Side-chain changes in a minibinder against a plant ABC transporter domain

The target was an ABC transporter domain-containing protein from Mesangiospermae.

Target sequence: MATSSLSTVQSSFNPKPLQPSPQRVSPKLNSIRIPQNHSVHCGYSCFEVKDVSYRPPGTELNLLNKVTFSLPERRQLFNPFGLIFGQSGSGKTTLLQLLSGINKPTSGSICVQRYGNDGNPDQLPEQLSPEKVGIVFQFPERYFVADTIADEVTFGWPRRKSSLQVREHLALNLQRAVNWVGLNGVSLDKDPHSLSGGYKRRLALAIQLVEVPDLLILDEPLAGLDWKARADVVKLLKHLKKELTVLVVSHDLKELAALVDHSWRMEIGGFLREELLPV

Starting minibinder sequence: SKEKVQKLAQGMIIFLIKHLIMSNPKVQKFVEEFKNVKSEKEVKELILEYFIYLVADGFGYPKVEDAPPEEREEILKEAQKAKDEFVEEIEKQ

Backbone model:
Amino acid sequence: MATSSLSTVQSSFNPKPLQPSPQRVSPKLNSIRIPQNHSVHCGYSCFEVKDVSYRPPGTELNLLNKVTFSLPERRQLFNPFGLIFGQSGSGKTTLLQLLSGINKPTSGSICVQRYGNDGNPDQLPEQLSPEKVGIVFQFPERYFVADTIADEVTFGWPRRKSSLQVREHLALNLQRAVNWVGLNGVSLDKDPHSLSGGYKRRLALAIQLVEVPDLLILDEPLAGLDWKARADVVKLLKHLKKELTVLVVSHDLKELAALVDHSWRMEIGGFLREELLPV
Amino acid sequence: SKEKVQKLAQGMIIFLIKHLIMSNPKVQKFVEEFKNVKSEKEVKELILEYFIYLVADGFGYPKVEDAPPEEREEILKEAQKAKDEFVEEIEKQ
Repeated sequence: MATSSLSTVQSSFNPKPLQPSPQRVSPKLNSIRIPQNHSVHCGYSCFEVKDVSYRPPGTELNLLNKVTFSLPERRQLFNPFGLIFGQSGSGKTTLLQLLSGINKPTSGSICVQRYGNDGNPDQLPEQLSPEKVGIVFQFPERYFVADTIADEVTFGWPRRKSSLQVREHLALNLQRAVNWVGLNGVSLDKDPHSLSGGYKRRLALAIQLVEVPDLLILDEPLAGLDWKARADVVKLLKHLKKELTVLVVSHDLKELAALVDHSWRMEIGGFLREELLPV
Repeated sequence: SKEKVQKLAQGMIIFLIKHLIMSNPKVQKFVEEFKNVKSEKEVKELILEYFIYLVADGFGYPKVEDAPPEEREEILKEAQKAKDEFVEEIEKQ
């Protein structure tokens, strides 16, 4: 089921660029002297949340009010790490639900804008597609349903004979994801609920990393962990940041501070503002 | 209770999002149905319906009724087990 029909690209805050070629434009084989794309494409994408409000259907009050922020996907030699903090009940998890596609904003837009080497938009903004977002909500072990790690990570994979090529692709990606999060030394026959809290977090991440997302979102990733497991998860996030743009909702500011490139406070009433971490 | 219904429905929606990377076009329909459930019996029946669909799809059948009787029985048994484990985990909270 595709959800793209329920949203429109909102471009009111992004003037229409002088129209550079879209990334998907095929090579101009018909052009006589197509410049060789000699320079490596050095453009970047930006995840842009613009004037997003959300009022749950059947209710009277907005949980989010004109939330605006952006997070570049990758720039130069580093991947941005964003942190949203603020009081419990302020709207942080609600925002993550909108970014994941669980809920649709009442108004505003959530888009990806690509920029060319000259820093100008080089295509129209595209709605952020849920399949490009990996998300781990708070206490992910609550959602494990399988008796073994192997069955948990492959839950919902196609099993049909006609799907063999897809399953082979997923299996290779799973091996990479398992290695990436440091689970390669753990038997896949183990019960997921027998894992330590830190390893449960690694498992939840591995599931989301089978298809590499453009944006990885974590909701309170340190919650409920002892000091050692928290330190281990922080090291893992540092490792993942080398390859992924990460957005975290957390109150654990000091433990995450060294990773954070951009930070925002969510105020009571669902208002977001940029704020340096109060170390 | 209303709180228990919300817990189960929200938990199931989060579970469905966890598996969206597999790109199943019927998942969005289930997400909308979970947003609209009103009773504990209704939400548990919908959870079971989803797991039946998912397990049947994994066996290669669009509907459980399309499976041979022996596989149909296995599908229903796996789906019931998955539903019971899911509900138990959510209700511990």

All structures and outcomes described here were predicted by computation, and none was tested in an experiment.

The G58→Y variant was predicted to bind worse than the starting design and was dropped. Binder G58, in helix 3, had only grazed target R159 and R160. Tyrosine put a large ring where there had been no side chain, so crowding was a possible cause, but the variant could not be placed reliably on the target.

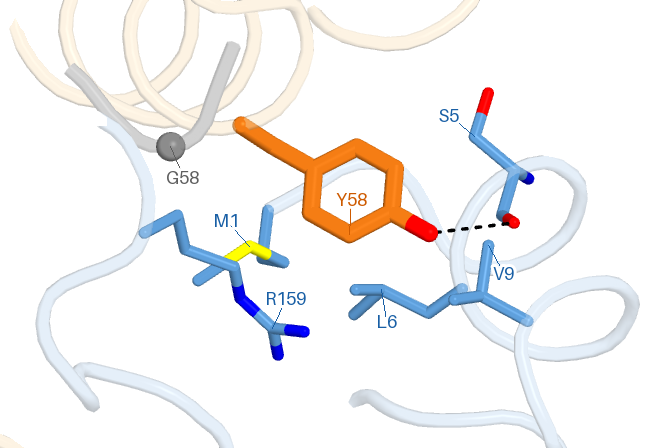
Binder G58→Y with target M1, S5, L6, V9 and R159, the old residue in gray, the new in orange and the target's in blue. Only one of the repeated predictions is pictured each time, with dashes for its possible hydrogen bonds; the description keeps to bonds found in a majority of the models.

With G60→W in place, predicted binding was weaker than for the running best, still the starting design. Binder G60 lay in a loop, in slight contact with target R160, and the tryptophan variant had no well-defined binding position. Glycine allows backbone angles that other residues resist, which this loop may have needed.

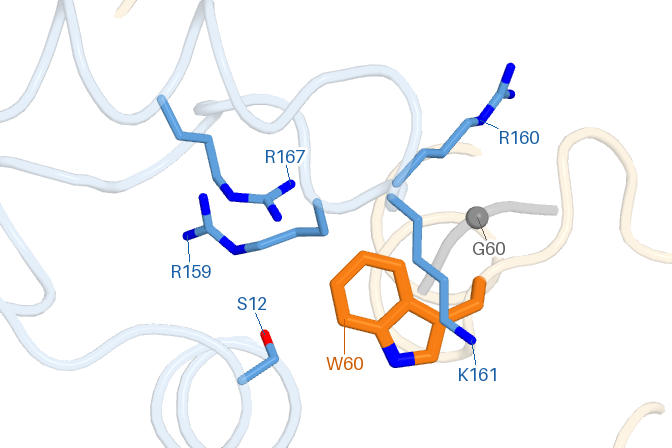
Binder G60→W with target S12, R159, R160, K161 and R167.

H19→K + K26→E was likely detrimental to binding, as modelled against the running best. Binder H19, in helix 1, had rested against target F155 and hydrogen-bonded to its backbone, while binder K26, in helix 2, had no consistent partner. Removing the histidine was a plausible cause, but the new complex was uncertain and the two effects could not be separated.

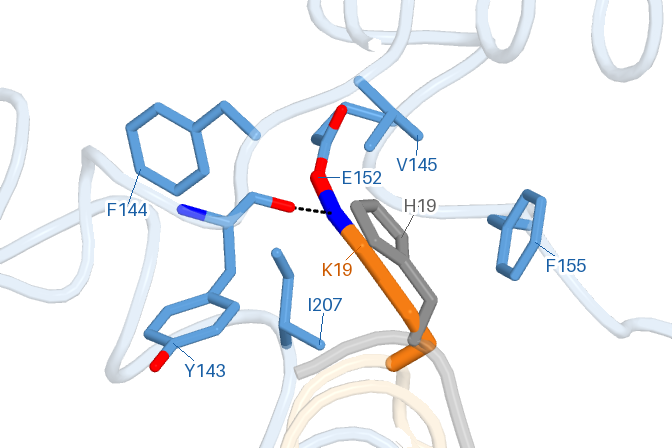
Binder H19→K with target Y143, F144, V145, E152, F155 and I207.

The K26→Y change hurt predicted binding, so the starting design remained the running best. The binder's lysine had made no lasting contact with the target, yet its replacement left no dependable bound arrangement. The contacts did not explain this loss.

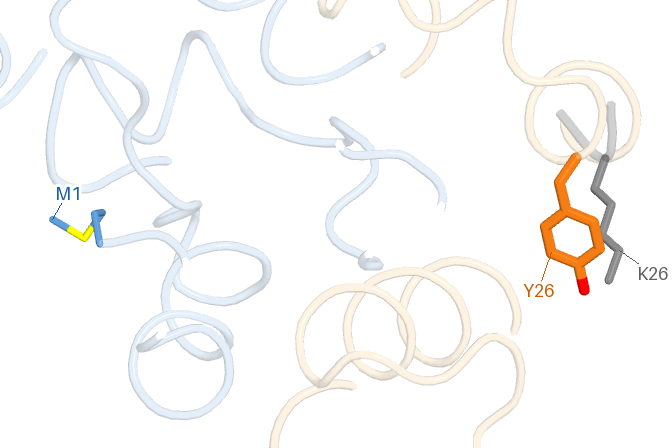
Binder K26→Y with target M1.

The K18→F + G58→Q variant was predicted to bind better and became the running best. Binder K18, in helix 1, had formed a salt bridge with target E152, hydrogen-bonded to the backbone of Y143 and leaned on I207. Phenylalanine gave up those polar side-chain bonds and nestled among target P140, Y143, F144, A204 and I207, keeping the backbone hydrogen bond to Q208. Binder Q58 lay against target R159, which glycine had only brushed.

The binder also shifted. Its F15 reached target Y143, its H19 traded a hydrogen bond to the backbone of target F155 for one to E152, and its F86 left target V145. The largely nonpolar pocket probably suited an aromatic ring better than a charge, which is costly to remove from water, although neither mutation could be credited alone.

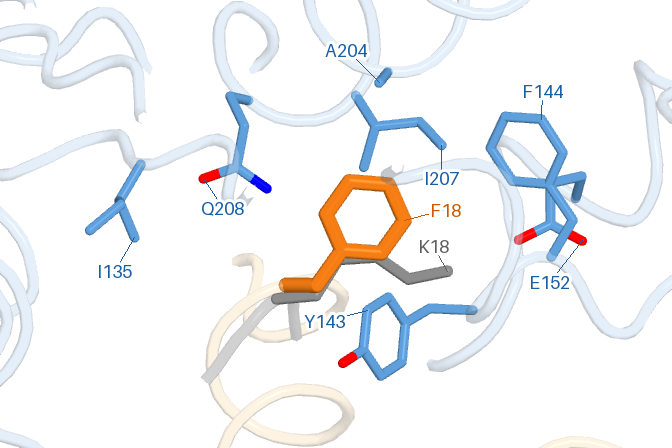
Binder K18→F with target I135, Y143, F144, E152, A204, I207 and Q208.

With F15→D in place, computed binding was far weaker than for the running best. Binder F15, in helix 1, had covered target Y143, V145 and F155, and the aspartate variant found no convincing fit. A short, charged side chain presumably could not replace a ring against this hydrophobic surface.

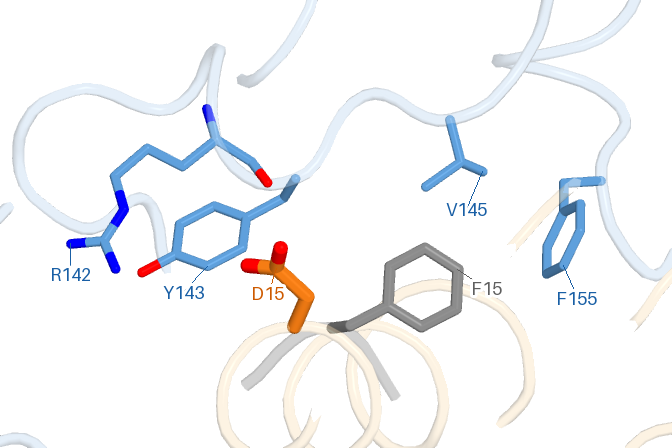
Binder F15→D with target R142, Y143, V145 and F155.

P62→E was predicted to be detrimental relative to the running best. Binder P62, in a loop, had no regular target contact, and glutamate only skimmed target R160. The binder moved, bringing its I21 against target G156, but its F51 lost target F155, its Q58 lost packing against target R159, and its Q93 lost a hydrogen bond to target R142. Placing an acid near an arginine apparently did not repay those losses.

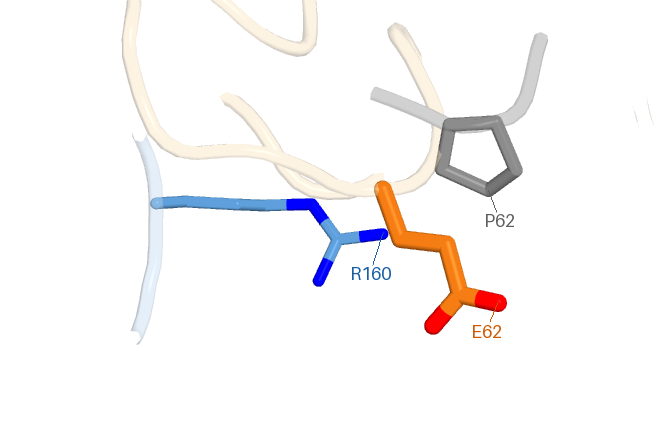
Binder P62→E with target R160.

The F18→L + P62→D change hurt predicted binding severely, leaving no trustworthy model of the complex. Binder F18 had filled the pocket around target Y143, F144 and I207, whereas binder P62 had no steady partner. Leucine is hydrophobic but lacks the broad face of a ring and may have underfilled the site. An acid at position 62 had already been unfavorable, however, so either mutation could have contributed.

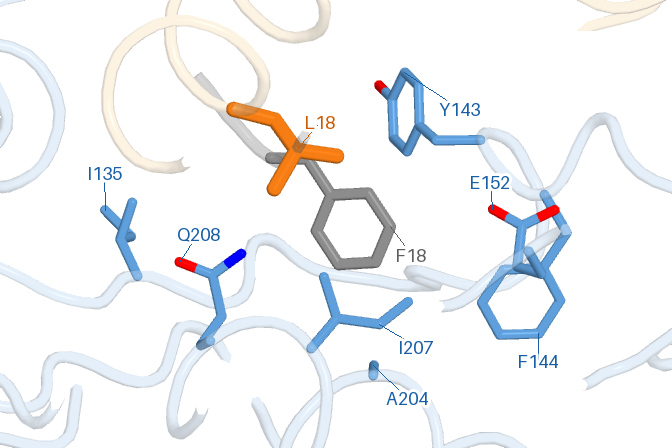
Binder F18→L, overlaid on the earlier design's pose, with target Y143, F144, A204, I207 and Q208.

The Q93→M variant brought neither gain nor loss in predicted binding and was not kept. At the binder's C-terminus, methionine still lay against target R142 but lacked glutamine's hydrogen bond to it. As the binder shifted, its K35 met target I102 and its D57 formed a salt bridge with target R160, while its F51 and K81 lost target F155 and D147, respectively. The terminal hydrogen bond seemed dispensable, or at least replaceable.

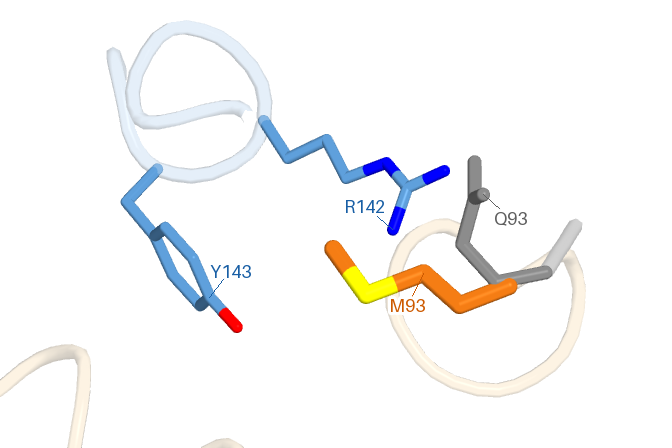
Binder Q93→M with target R142 and Y143.

With F18→V in place, binding was expected to be far weaker than for the running best, and no reliable bound position emerged. This mutation isolated binder position 18. Short, branched valine probably could not span the pocket from target P140 and F144 to A204 and I207, suggesting that the site needed size and shape as well as hydrophobicity.

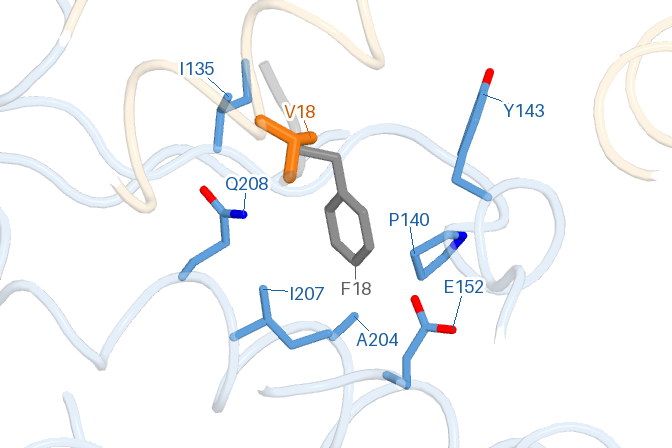
Binder F18→V, overlaid on the earlier design's pose, with target P140, Y143, A204, I207 and Q208.

I21→K was predicted to be highly beneficial and was carried forward. Binder I21, in the loop after helix 1, had lightly touched target F155 and G156, whereas lysine lay at the edge of contact with target V133, G134, Q208 and E211. Binder M22 now settled against target G101 and P130, and binder K35 against target I102, although binder F51 and K81 lost target F155 and D147, respectively. Attraction to E211 or better seating of the loop may have helped, but the lysine's faint contacts did not by themselves explain so large a gain.

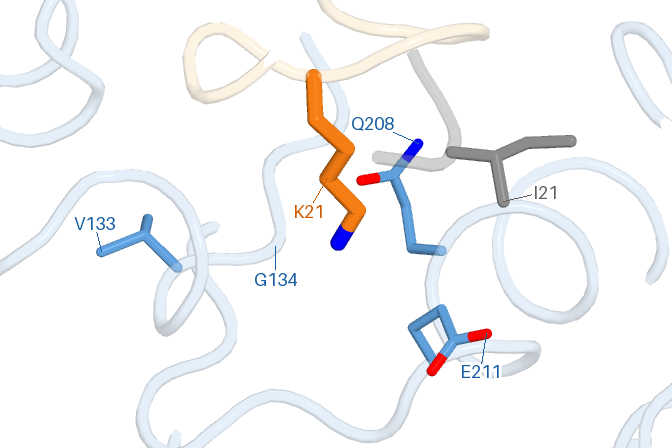
Binder I21→K, with the old binder overlaid on the new pose, beside target V133, G134, Q208 and E211.

The E78→Q change was neutral for predicted binding and was not retained. Neither side chain at this position in binder helix 4 engaged the target consistently, which fitted the lack of effect from removing the charge.

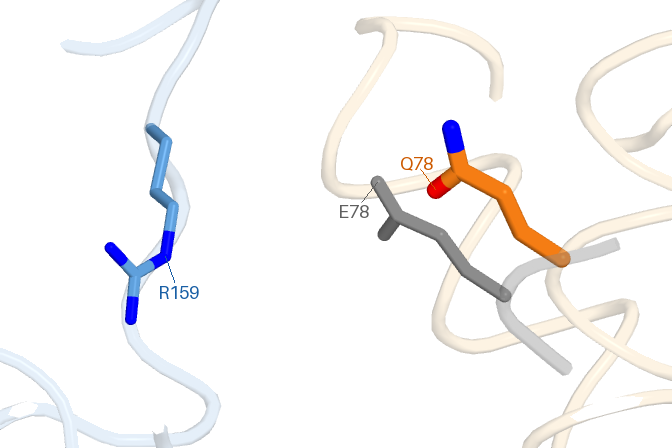
Binder E78→Q with target R159.

The I17→V + E85→K variant bound better in the predictions and became the running best. In binder helix 1, valine preserved isoleucine's contact with target I102. In helix 4, binder E85 had no stable partner, whereas lysine lay along target V145, hydrogen-bonded to the backbone of A146 and formed a salt bridge with D147. Binder F18 added packing against target Q208, and binder F51 and Q58 engaged target F155, through packing and a hydrogen bond to its backbone, respectively. Reversing the charge near an aspartate was an appealing explanation, though it was never tested alone.

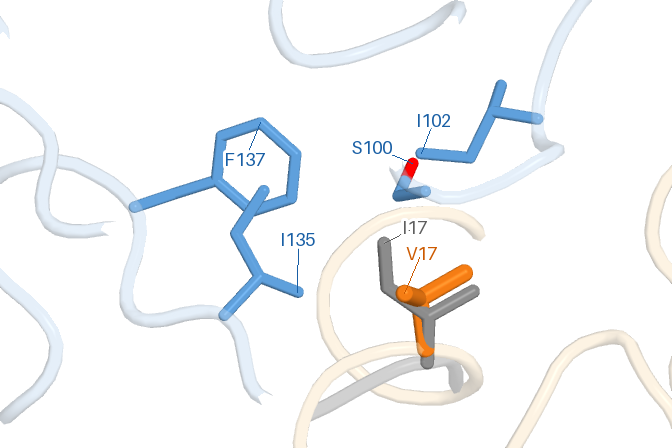
Binder I17→V with target S100, I102, I135 and F137.

With V31→N + Q58→V in place, modelled binding was about the same as for the running best, which stayed unchanged. In binder helix 2, N31 turned a glancing contact with target I102 into a hydrogen bond to its backbone, but binder K35 lost its bonds to target I102 and N103. Binder V58 gave up glutamine's bond to the backbone of target F155 and rested against G156 and R159. The backbone-to-backbone bonds with target R159 and R160 survived, as such bonds need no polar side chain. These and other exchanges appeared to cancel.

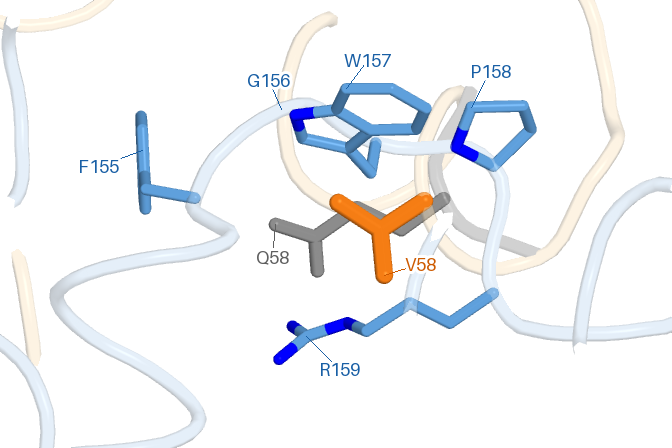
Binder Q58→V with target F155, G156, W157, P158 and R159.

L54→A was computed to be beneficial relative to the running best and was kept. In binder helix 3, alanine still touched target F155, as leucine had. Binder Y50 now reached that ring too, while binder Q58 gained a hydrogen bond and binder E78 a salt bridge to target R159. Binder E89 lost contact with target H193. The smaller side chain may have allowed its neighbors to fit more closely against the target loop.

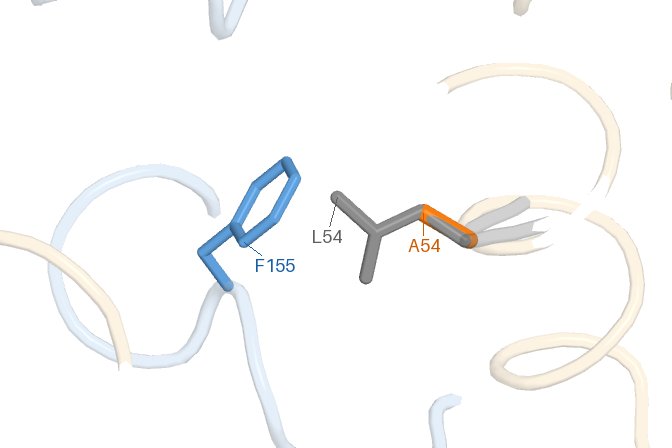
Binder L54→A with target F155.

The G11→P + I13→Q change was neutral for predicted binding and was left out. In binder helix 1, proline only grazed target Y143, like glycine before it, and glutamine loosened isoleucine's contact with target I102. Elsewhere, gains such as binder K35 against target I102 and binder I90 against target R142 may have offset the loss of binder M22's packing and Q93's hydrogen bond at those same residues. Proline usually strains a helix, but the pair showed no net cost.

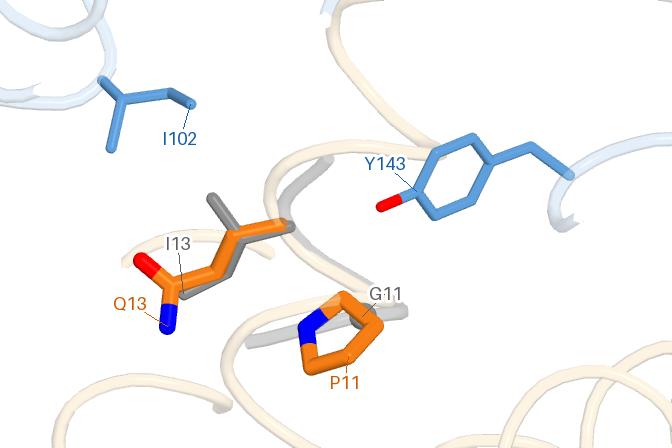
Binder G11→P + I13→Q with target I102 and Y143.

The Q10→V + K26→Y variant was predicted to bind far worse and was dropped. In binder helix 1, valine lost glutamine's faint contact with target Q97. Binder position 26 had no persistent partner before or after, and binder Q58 gained contact with target G156. These small differences did not account for the large loss, although K26→Y had also been unfavorable alone.

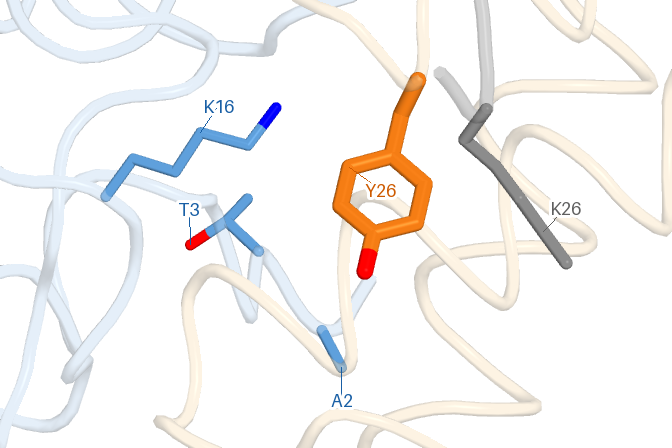
Binder K26→Y with target A2, T3 and K16.

The best design overall was the one completed by L54→A. It carried I17→V + K18→F + I21→K + L54→A + G58→Q + E85→K, had a confidently modelled interface, and was predicted to bind far better than the start.

Final minibinder sequence: SKEKVQKLAQGMIIFLVFHLKMSNPKVQKFVEEFKNVKSEKEVKELILEYFIYAVADQFGYPKVEDAPPEEREEILKEAQKAKDKFVEEIEKQ

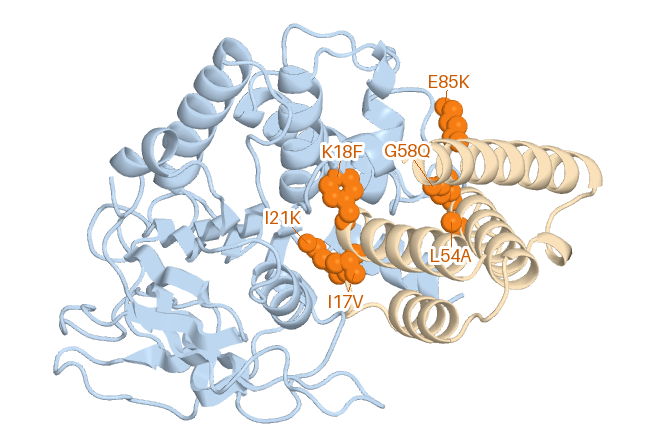
The whole final complex, with the target in pale blue, the binder in pale orange and the side chains that differ from the start as orange spheres.

Against this target, the predictions favored an aromatic core on binder helix 1, with F18 in the pocket formed by target P140, Y143, F144, A204 and I207, and binder F15 across target Y143, V145 and F155. Beside that core, binder H19 supplied a polar partner for target E152, and nonpolar binder V17 and M22 covered target I102. Lysine was strongly preferred to isoleucine at binder position 21, where it finally lay against target E131 and hydrogen-bonded to the backbone of V133.

Farther out, the predictions favored a small side chain at binder position 54, facing target F155. They also supported binder Q58 along the target loop from F155 to R160, and a positive charge at binder position 85 opposite target D147, though each arrived with another mutation. The changes to avoid were a smaller aliphatic residue at binder position 18, an acid at 15 or 62, a bulky aromatic residue at 58 or 60 and, for reasons the contacts left open, the tested replacements of K26.